User: The target is the DUF5076 domain-containing protein from Rhodopirellula sp.

Target sequence: MTDHRKQLPRPDRVEKDEYAVEMIRGWIAERGLACSLNLGHWHHNSKLDERHAWGVMMADLARQIAIQLEAVTEQDPKESLKVLVEAMLSELGNDGSSATGNETPADPT

Starting nanobody, numbered sequentially: QVQLQESGGGLVQPGGSLRLSCAASGTSSSGNVAGWYRQAPGKERELVASILGDGITFYAESVEGRFTISRDNVKNTLYLQMNSLKPEDTAMYYCRDFNTNSWGQGTQVTVSS

Co-folded model of the target and the binder:
């Protein structure tokens, strides 16, 4: 029977760069975030602090989400980024997991 | 640093078709998020179709099923195929690159008998 799982296509830029490396694959599964992470990428292959490198990557992801949301919802990217960052900081607060009853960063519903 | 130029507009009868083109030039346009807007006289500019860096597309409800956005990454050209045109589709059509916030100068589409 058909597989109902919805997988995103690879970005066009990946097809054009033979050295592209997948860093994160994220799914909503069983009402939570399920992801694969290429941990150790910077730690083993550079002198960068990998924690800082992931932080920079997450900031780039947040900006990409804000930009792309305008193409989908017509929301202003500057306002979208503010909402996104505020939500992220609120969830990372020390009571975020206990206050919501949800131990994952996203509500899939 | 992306420069955009639209073409393909014109006068067409109701029920007709047109294909708009948006040629992109510059150093960093591959895989960018892009779309088509339109603005009719006395109205606000509206997003009618968009294409994401992975090829996923979105359409305004008023054009879904009639318009198709596509892109040729080799030619750096964005297209809007407009079928079953209606008088209410009359507008100036603009292409936009969302990553650079670049706009073309527009091409007029007029649907009239």
């Amino acid at each position: 029977m058909t597989d109902h799982r919805k997988q995103l296509p690879r970005p066009d830029r990946v097809e054009k760069d033979e050295y592209a490396v997948e860093m994160i694959r994220g799914w909503i599964a069983e009402r939570g975030l399920a992801c694969s992470l290429n941990l150790g990428h910077w730690h083993h292959n550079s002198k960068l602090d990998e924690r800082h490198a992931w932080g920079v990557m997450m900031a780039d992801l947040a900006r990409q989400i804000a930009i792309q949301l305008e193409a989908v919802t017509e929301q202003d990217p500057k306002e979208s980024l503010k909402v996104l960052v505020e939500a992220m900081l609120s969830e990372l607060g020390n009571d975020g997991s206990s206050a919501t009853g949800n131990e994952t960063p996203a509500d899939p519903t | 640093q992306v420069q955009l130029q639209e073409s393909g507009g014109g006068l067409v009868q109701p029920g007709g078709s047109l294909r708009l083109s948006c040629a992109a030039s510059g150093t960093s346009s591959s895989g960018n998020v892009a779309g088509w807007y339109r603005q009719a006289p006395g109205k606000e500019r509206e997003l009618v179709a968009s294409i994401l860096g992975d090829g996923i597309t979105f359409y305004a409800e008023s054009v879904e099923g009639r318009f198709t956005i596509s892109r040729d990454n080799v030619k750096n050209t964005l297209y809007l195929q407009m079928n079953s045109l209606k008088p209410e589709d009359t507008a100036m059509y603009y292409c936009r690159d969302f990553n650079t916030n670049s706009w073309g100068q527009g091409t007029q589409v007029t649907v009239s008998s």

All structures and outcomes here are computed predictions, not measurements.

In the binder's CDR2, Leu52 grazes target Gln68, Ala71 and Val72, and Gly53 shares a backbone hydrogen bond with target Asp12. In CDR3, Phe98 rests against target Glu70 and Ala71. Does Leu52→Phe/Gly53→Lys/Phe98→Leu make it a weaker binder?

Model: Yes, it is predicted to be weaker, so the starting design stays as the parent. The mutant has no reliable placement on the target, and the three effects cannot be separated.

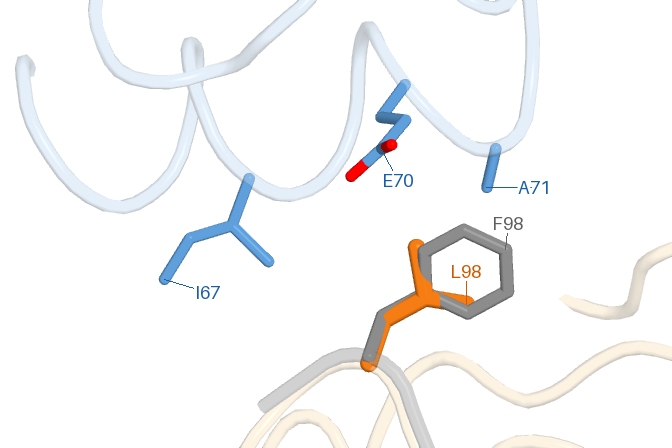
Phe98→Leu on the parent's pose near target Ile67, Glu70 and Ala71, with the old side chain gray, the new orange and target residues blue. These views use one predicted model apiece and draw its polar contacts as dashes; only those that persist from model to model count as bonds in the text.

User: Ser50 in CDR2 touches target Ala71 and hydrogen-bonds to its backbone. Is the Ser50→Asn mutant a better binder than the parent?

Model: No, it is predicted to be poorer, and its pose is uncertain. Asparagine can also donate a hydrogen bond, but is probably too long for a spot so close to the target helix.

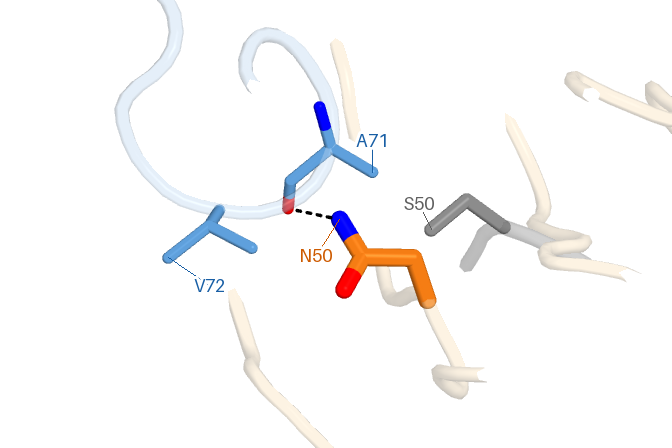
Ser50→Asn beside target Ala71 and Val72.

User: Ser30 in CDR1 hydrogen-bonds to target Lys16, Ile56 in CDR2 touches target Pro9, and Phe98 covers target Glu70 and Ala71. After Ser30→Arg/Ile56→Phe/Phe98→Asn, does binding go down?

Model: Yes, predicted binding goes down, with no dependable pose. Arginine might repel target Lys16, and asparagine offers less packing surface than phenylalanine, but neither is tested alone.

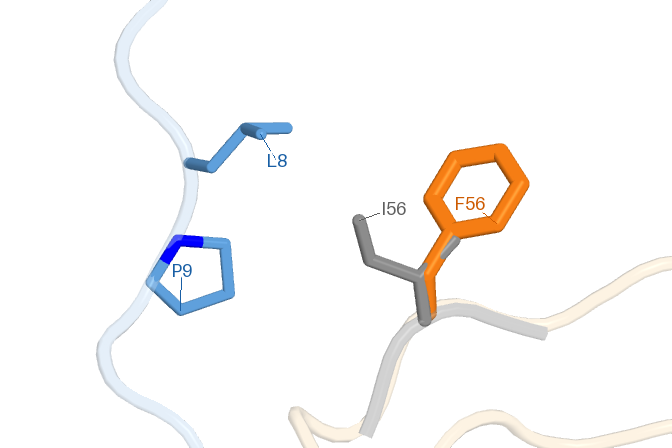
Ile56→Phe on the parent's pose, near target Leu8 and Pro9.

User: Asp54 in CDR2 lies against Pro9, in a target loop. Does Asp54→Asn weaken the binder?

Model: No, it is predicted to be stronger and becomes the parent. Asn54 still touches target Pro9, so contacts do not explain the gain. Removing a negative charge while keeping the shape may ease repulsion from nearby target Asp12.

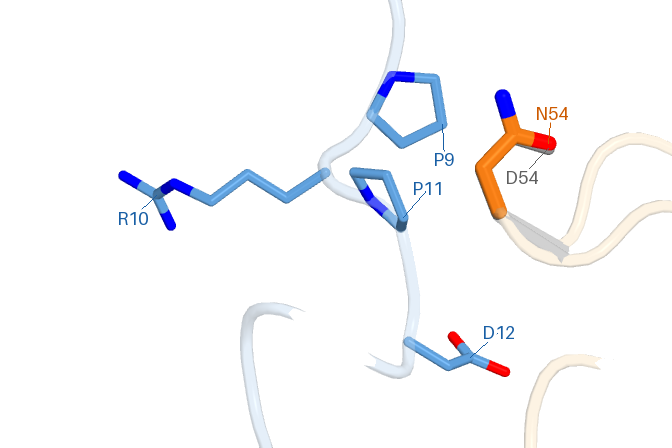
Asp54→Asn beside target Pro9, Arg10, Pro11 and Asp12.

User: In CDR1, Ser30 bonds to target Lys16, Gly31 skims target Asp12 and Arg13, and Val33 touches target Gln68. Gly53 holds the backbone of target Asp12. Does Ser30→Met/Gly31→Ile/Val33→Leu/Gly53→Ala give a better binder?

Model: No, the prediction is a poorer binder that cannot be placed with confidence. All four side chains grow, so crowding is plausible, and methionine lacks serine's hydrogen-bonding hydroxyl.

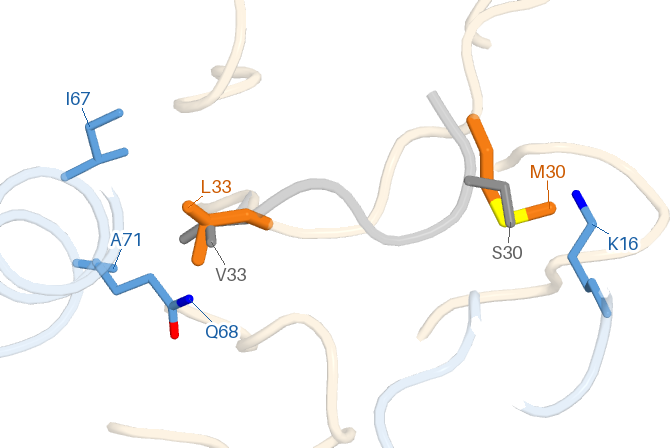
Val33→Leu and Ser30→Met with target Lys16, Ile67, Gln68 and Ala71.

User: Gly31 lies by target Asp12 and Arg13, Asn54 meets target Pro9, and Phe58 in CDR2 leans on target Val72. Does binding drop after Gly31→Tyr/Asn54→Glu/Phe58→Leu?

Model: Yes, predicted binding drops sharply, and no clear pose emerges. Glutamate restores the negative charge whose removal helped at position 54, although the other changes may contribute.

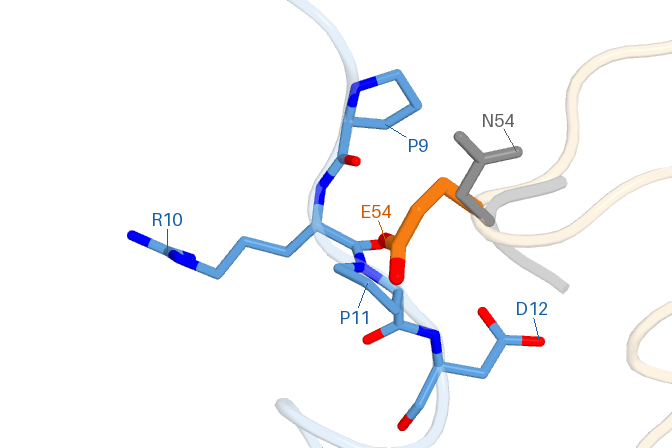
Asn54→Glu on the parent's pose, near target Pro9 through Asp12.

User: Asn32 in CDR1 and Thr100 in CDR3 have no steady contacts. Leu52 brushes target Gln68 and Ala71, and Gly53 bonds to target Asp12. Does Asn32→Asp/Leu52→Ile/Gly53→Ser/Thr100→Ser make a weaker binder?

Model: No, a stronger one is predicted, and all four changes carry forward. Ser53 keeps the backbone bond to target Asp12 and adds two hydrogen bonds to target Gln68, against which Ile52 now packs. Asp32 meets target Arg13, Ser100 makes no steady contact, and Ser30 loses its bond to target Lys16. The fuller grip on Gln68 is a likely reason, though no change is isolated.

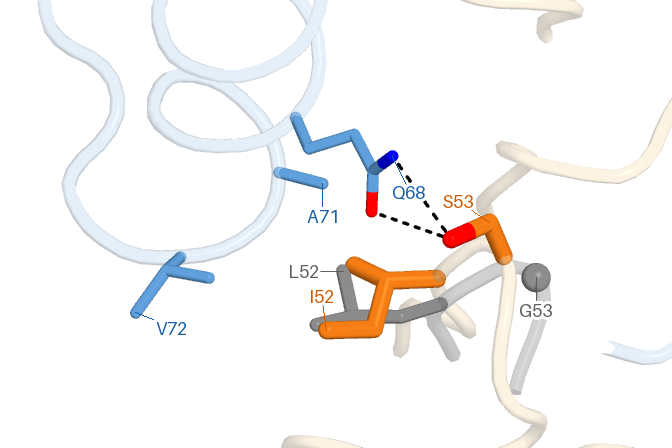
Gly53→Ser and Leu52→Ile with target Gln68, Ala71 and Val72.

User: Arg96 in CDR3 forms a salt bridge with target Glu70. Is the Arg96→Lys mutant better than the parent?

Model: No, they are predicted to be on par, so the parent stays. Lys96 keeps the bridge, suggesting that either positive side chain serves in this parent.

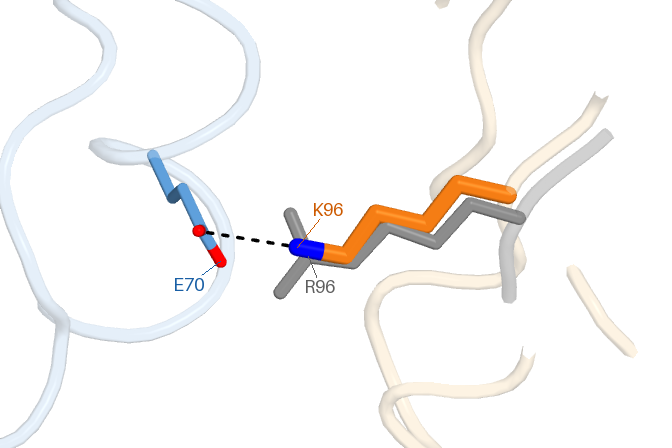
Arg96→Lys beside target Glu70.

User: Binder Ser50, Asn54 and Phe98 contact target Ala71, Pro9 and the Glu70–Ala71 pair, respectively. Asn99 in CDR3 hydrogen-bonds to target Gln64. Does binding fall after Ser50→Asn/Asn54→His/Phe98→Trp/Asn99→Ala?

Model: Yes, computed binding falls steeply, leaving no trustworthy pose. Ser50→Asn is already unfavorable alone, and alanine cannot make asparagine's side-chain hydrogen bond, so several losses may add up.

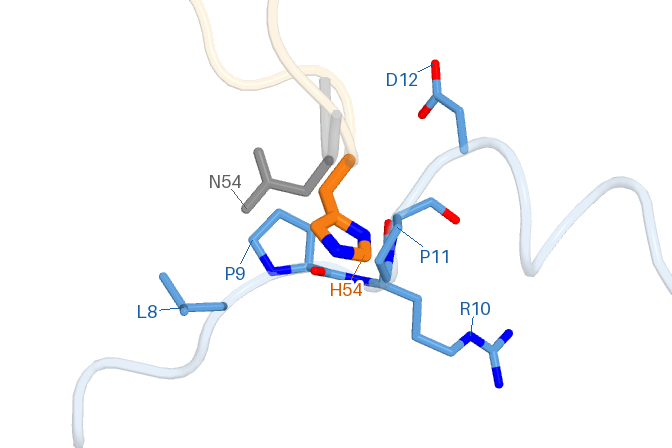
Asn54→His on the parent's pose, near target Leu8 through Asp12.

User: Does Asn99→Asp alone, at the residue bonded to target Gln64, weaken the binder?

Model: Yes, it is predicted to be far weaker, with its placement unresolved. Aspartate gives up a hydrogen-bond donor and adds a negative charge near a helix bearing target Glu70. Either could matter, at least with this parent's other residues.

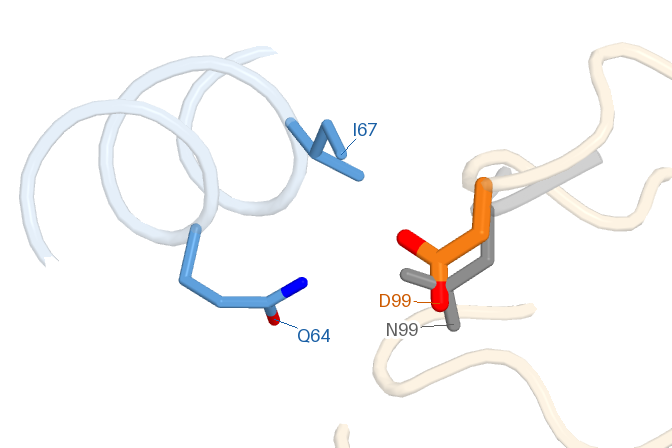
Asn99→Asp on the parent's pose, near target Gln64 and Ile67.

User: Gly31 now has no steady contact, Arg96 pairs with target Glu70, and Asn99 bonds to target Gln64. Is Gly31→Leu/Arg96→Lys/Asn99→Asp a better binder than the parent?

Model: Yes, it is predicted to be better and becomes the parent. Leu31 has no lasting contact, Lys96 keeps the salt bridge, and Asp99 only grazes target Gln64 and Ile67. These contacts do not explain the gain. Since Asn99→Asp alone is very harmful and Arg96→Lys alone is neutral, the effects appear to depend on one another.

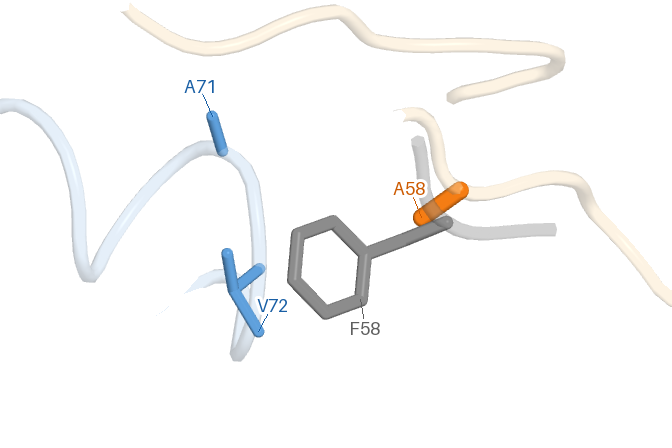
Phe58→Ala beside target Ala71 and Val72.

User: That skips a mutant of the previous parent, which still has Gly31, Arg96 and Asn99. Its Phe58 leans on target Val72. Does binding go down after Phe58→Ala?

Model: Yes, predicted binding goes down against that earlier parent, so the change is not kept. Ala58 has no steady contact, probably because a methyl group cannot reach the nonpolar surface that the ring covers. Gly31→Leu/Arg96→Lys/Asn99→Asp follows this mutant and retains Phe58.

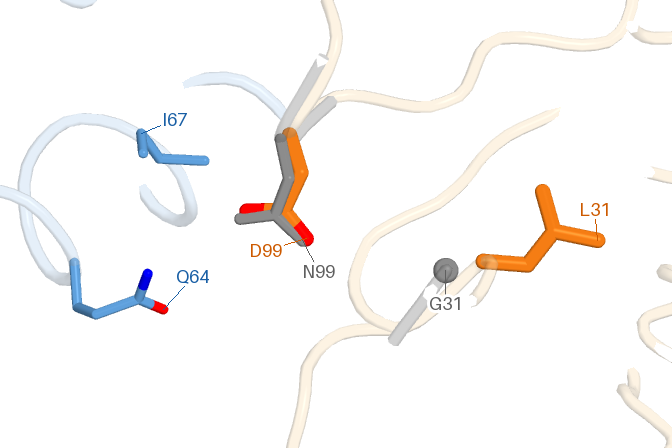
Asn99→Asp and Gly31→Leu with target Gln64 and Ile67.

User: In the current parent, Ile52 touches target Gln68, Ser53 bonds to target Asp12 and Gln68, Asn54 meets target Pro9, and Lys96 pairs with target Glu70. Does Ile52→Leu/Ser53→Gly/Asn54→Asp/Lys96→Arg weaken the binder?

Model: Yes, it is predicted to be much weaker and has no convincing pose. Losing the serine hydroxyl and regaining the charge at position 54 are plausible causes.

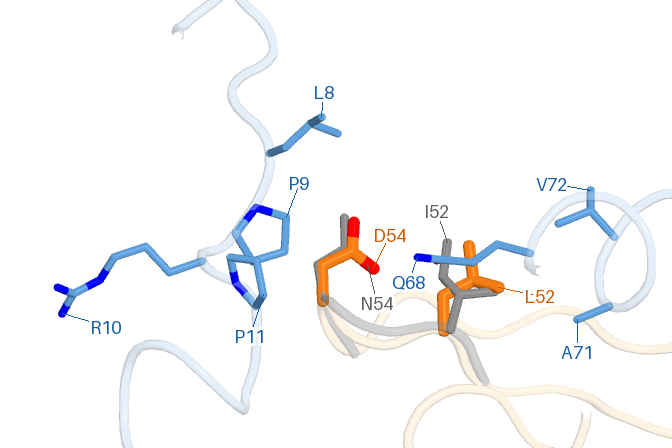
Asn54→Asp and Ile52→Leu on the parent's pose, near target Pro9, Gln68, Ala71 and Val72.

User: Asp32 rests on target Arg13, Ser53 links target Asp12 and Gln68, and Asp99 skims target Gln64 and Ile67. Does Asp32→Gly/Ser53→Arg/Asp99→Tyr give a better binder?

Model: No, a far poorer one is predicted, with contacts too uncertain to read. Glycine has no side chain to offer target Arg13, and arginine may not fit where serine sits.

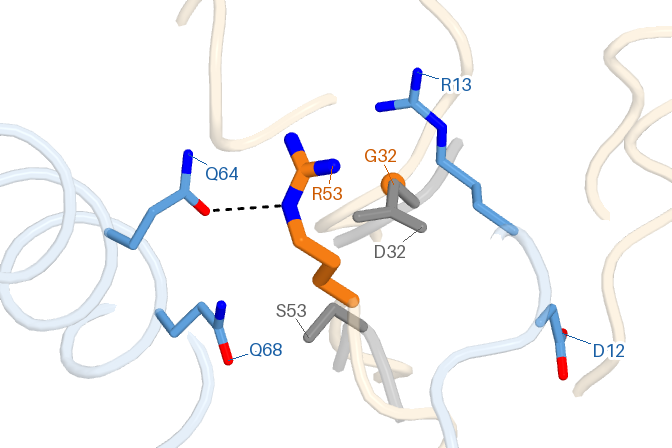
Ser53→Arg and Asp32→Gly with target Asp12, Arg13, Gln64 and Gln68.

User: Ile52 and Ser53 both engage target Gln68, Ser53 also holds target Asp12, and Lys96 bridges to target Glu70. Does binding decline after Ile52→Leu/Ser53→Pro/Lys96→Arg?

Model: Yes, modelled binding declines. Pro53 keeps the backbone bond to target Asp12 but trades both hydrogen bonds to target Gln68 for packing. Leu52 touches target Gln68 and Val72, and Arg96 keeps the bridge. Binder Val33 gains contact with target Ile67, and Asp99 bonds to target Gln64. Proline has neither a hydroxyl nor a backbone NH, and the lost bonds may outweigh these gains.

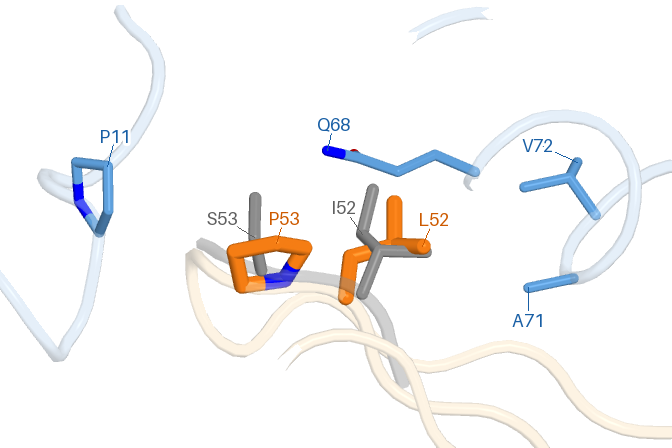
Ser53→Pro and Ile52→Leu with target Pro11, Gln68, Ala71 and Val72.

User: Ser28 in CDR1 has no steady contact, Asn54 touches target Pro9, and Lys96 pairs with target Glu70. Does Ser28→Ile/Asn54→Asp/Lys96→Arg make a weaker binder?

Model: Yes, far weaker by prediction, with no settled pose. Reversing the favorable Asp54→Asn is a likely contributor, and arginine at 96 may be less acceptable alongside binder Asp99.

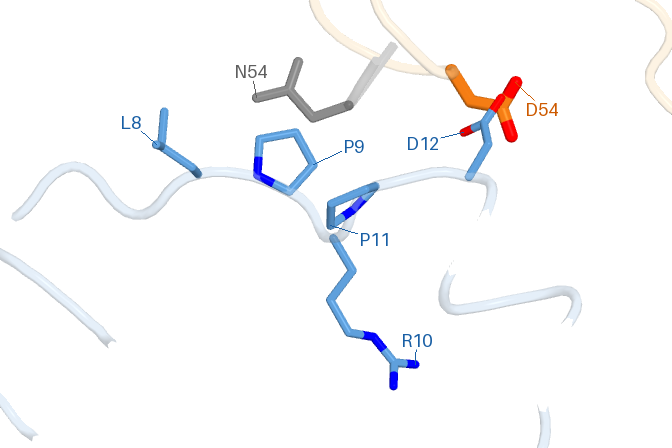
Asn54→Asp on the parent's pose, near target Leu8 through Asp12.

User: Asp32 touches target Arg13, Ser53 bonds to target Asp12 and Gln68, and Phe98 covers target Glu70 and Ala71. Is Asp32→Glu/Ser53→Thr/Phe98→Met better than the parent?

Model: No, it is predicted to be poorer. Glu32 adds a salt bridge to target Arg13, and Met98 covers the same residues as the ring. Thr53 still bonds to target Asp12 and Gln68 and packs against the latter, but loses the backbone bond to Gln68. Binder Val33 reaches target Ile67, while framework Tyr37 and Leu47 gain hydrogen bonds to target Glu70 and Glu74, respectively. The lost bond or ring may matter, but the contacts give no clear explanation.

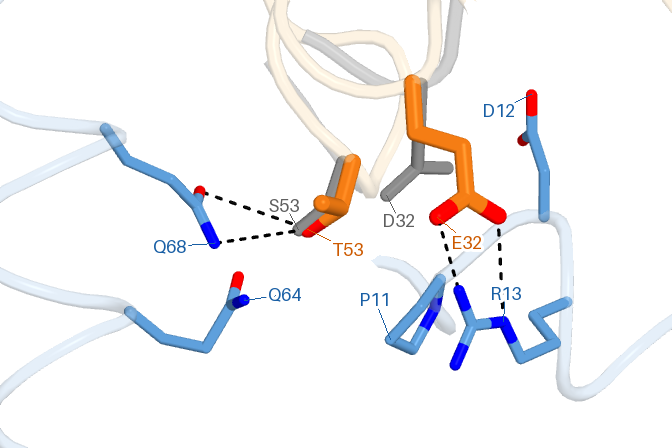
Ser53→Thr and Asp32→Glu with target Asp12, Arg13 and Gln68.

User: Binder Ile52, Ile56 and Phe58 lie against target Gln68, Pro9 and Val72, respectively. Does binding go down after Ile52→Val/Ile56→Pro/Phe58→Gln?

Model: Yes, predicted binding goes down greatly, and the pose is unreliable. The changes reduce CDR2's nonpolar surface, and proline may also distort its backbone.

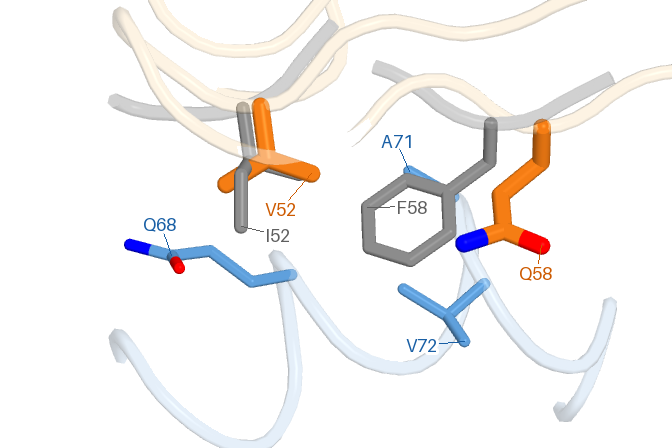
Ile52→Val and Phe58→Gln with target Gln68, Ala71 and Val72.

User: Which design is best overall?

Model: The best carries Gly31→Leu/Asn32→Asp/Leu52→Ile/Gly53→Ser/Asp54→Asn/Arg96→Lys/Asn99→Asp/Thr100→Ser. It is predicted to bind far better than the start, with moderate confidence in its interface.

Final sequence: QVQLQESGGGLVQPGGSLRLSCAASGTSSSLDVAGWYRQAPGKERELVASIISNGITFYAESVEGRFTISRDNVKNTLYLQMNSLKPEDTAMYYCKDFDSNSWGQGTQVTVSS

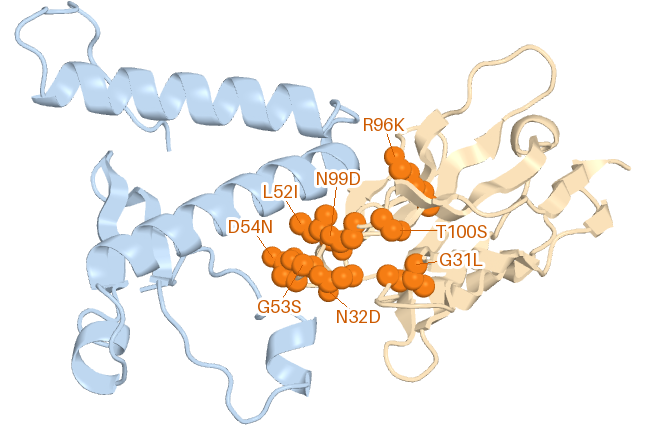
The final complex, with the target pale blue, the binder pale orange and side chains that differ from the start as orange spheres.

User: What does this target want from a binder?

Model: The predictions favor an interface centered on CDR2. Small polar serines at 50 and 53 supply hydrogen bonds, the first to target Ala71 and the second to target Asp12 and Gln68, while neutral Asn54 sits by target Pro9. Nonpolar side chains provide the packing: binder Val33 and Ile52 on target Gln68, Ile56 on target Pro9, Phe58 on target Val72, and Leu47 and Phe98 around target Ala71.

Around these, the favored design pairs Lys96 with target Glu70 and sets Asp32 against target Arg13. Framework Arg71 and Asn73, never varied, hold target Asp12.

The predictions argue against asparagine at 50, a negative charge at 54 and trimming Phe58 to alanine. Long basic residues or proline at 53, and replacements for Phe98, also fare poorly, though only tested in combinations. Aspartate at 99 is favored only together with Leu31 and Lys96, so it should not be transferred alone.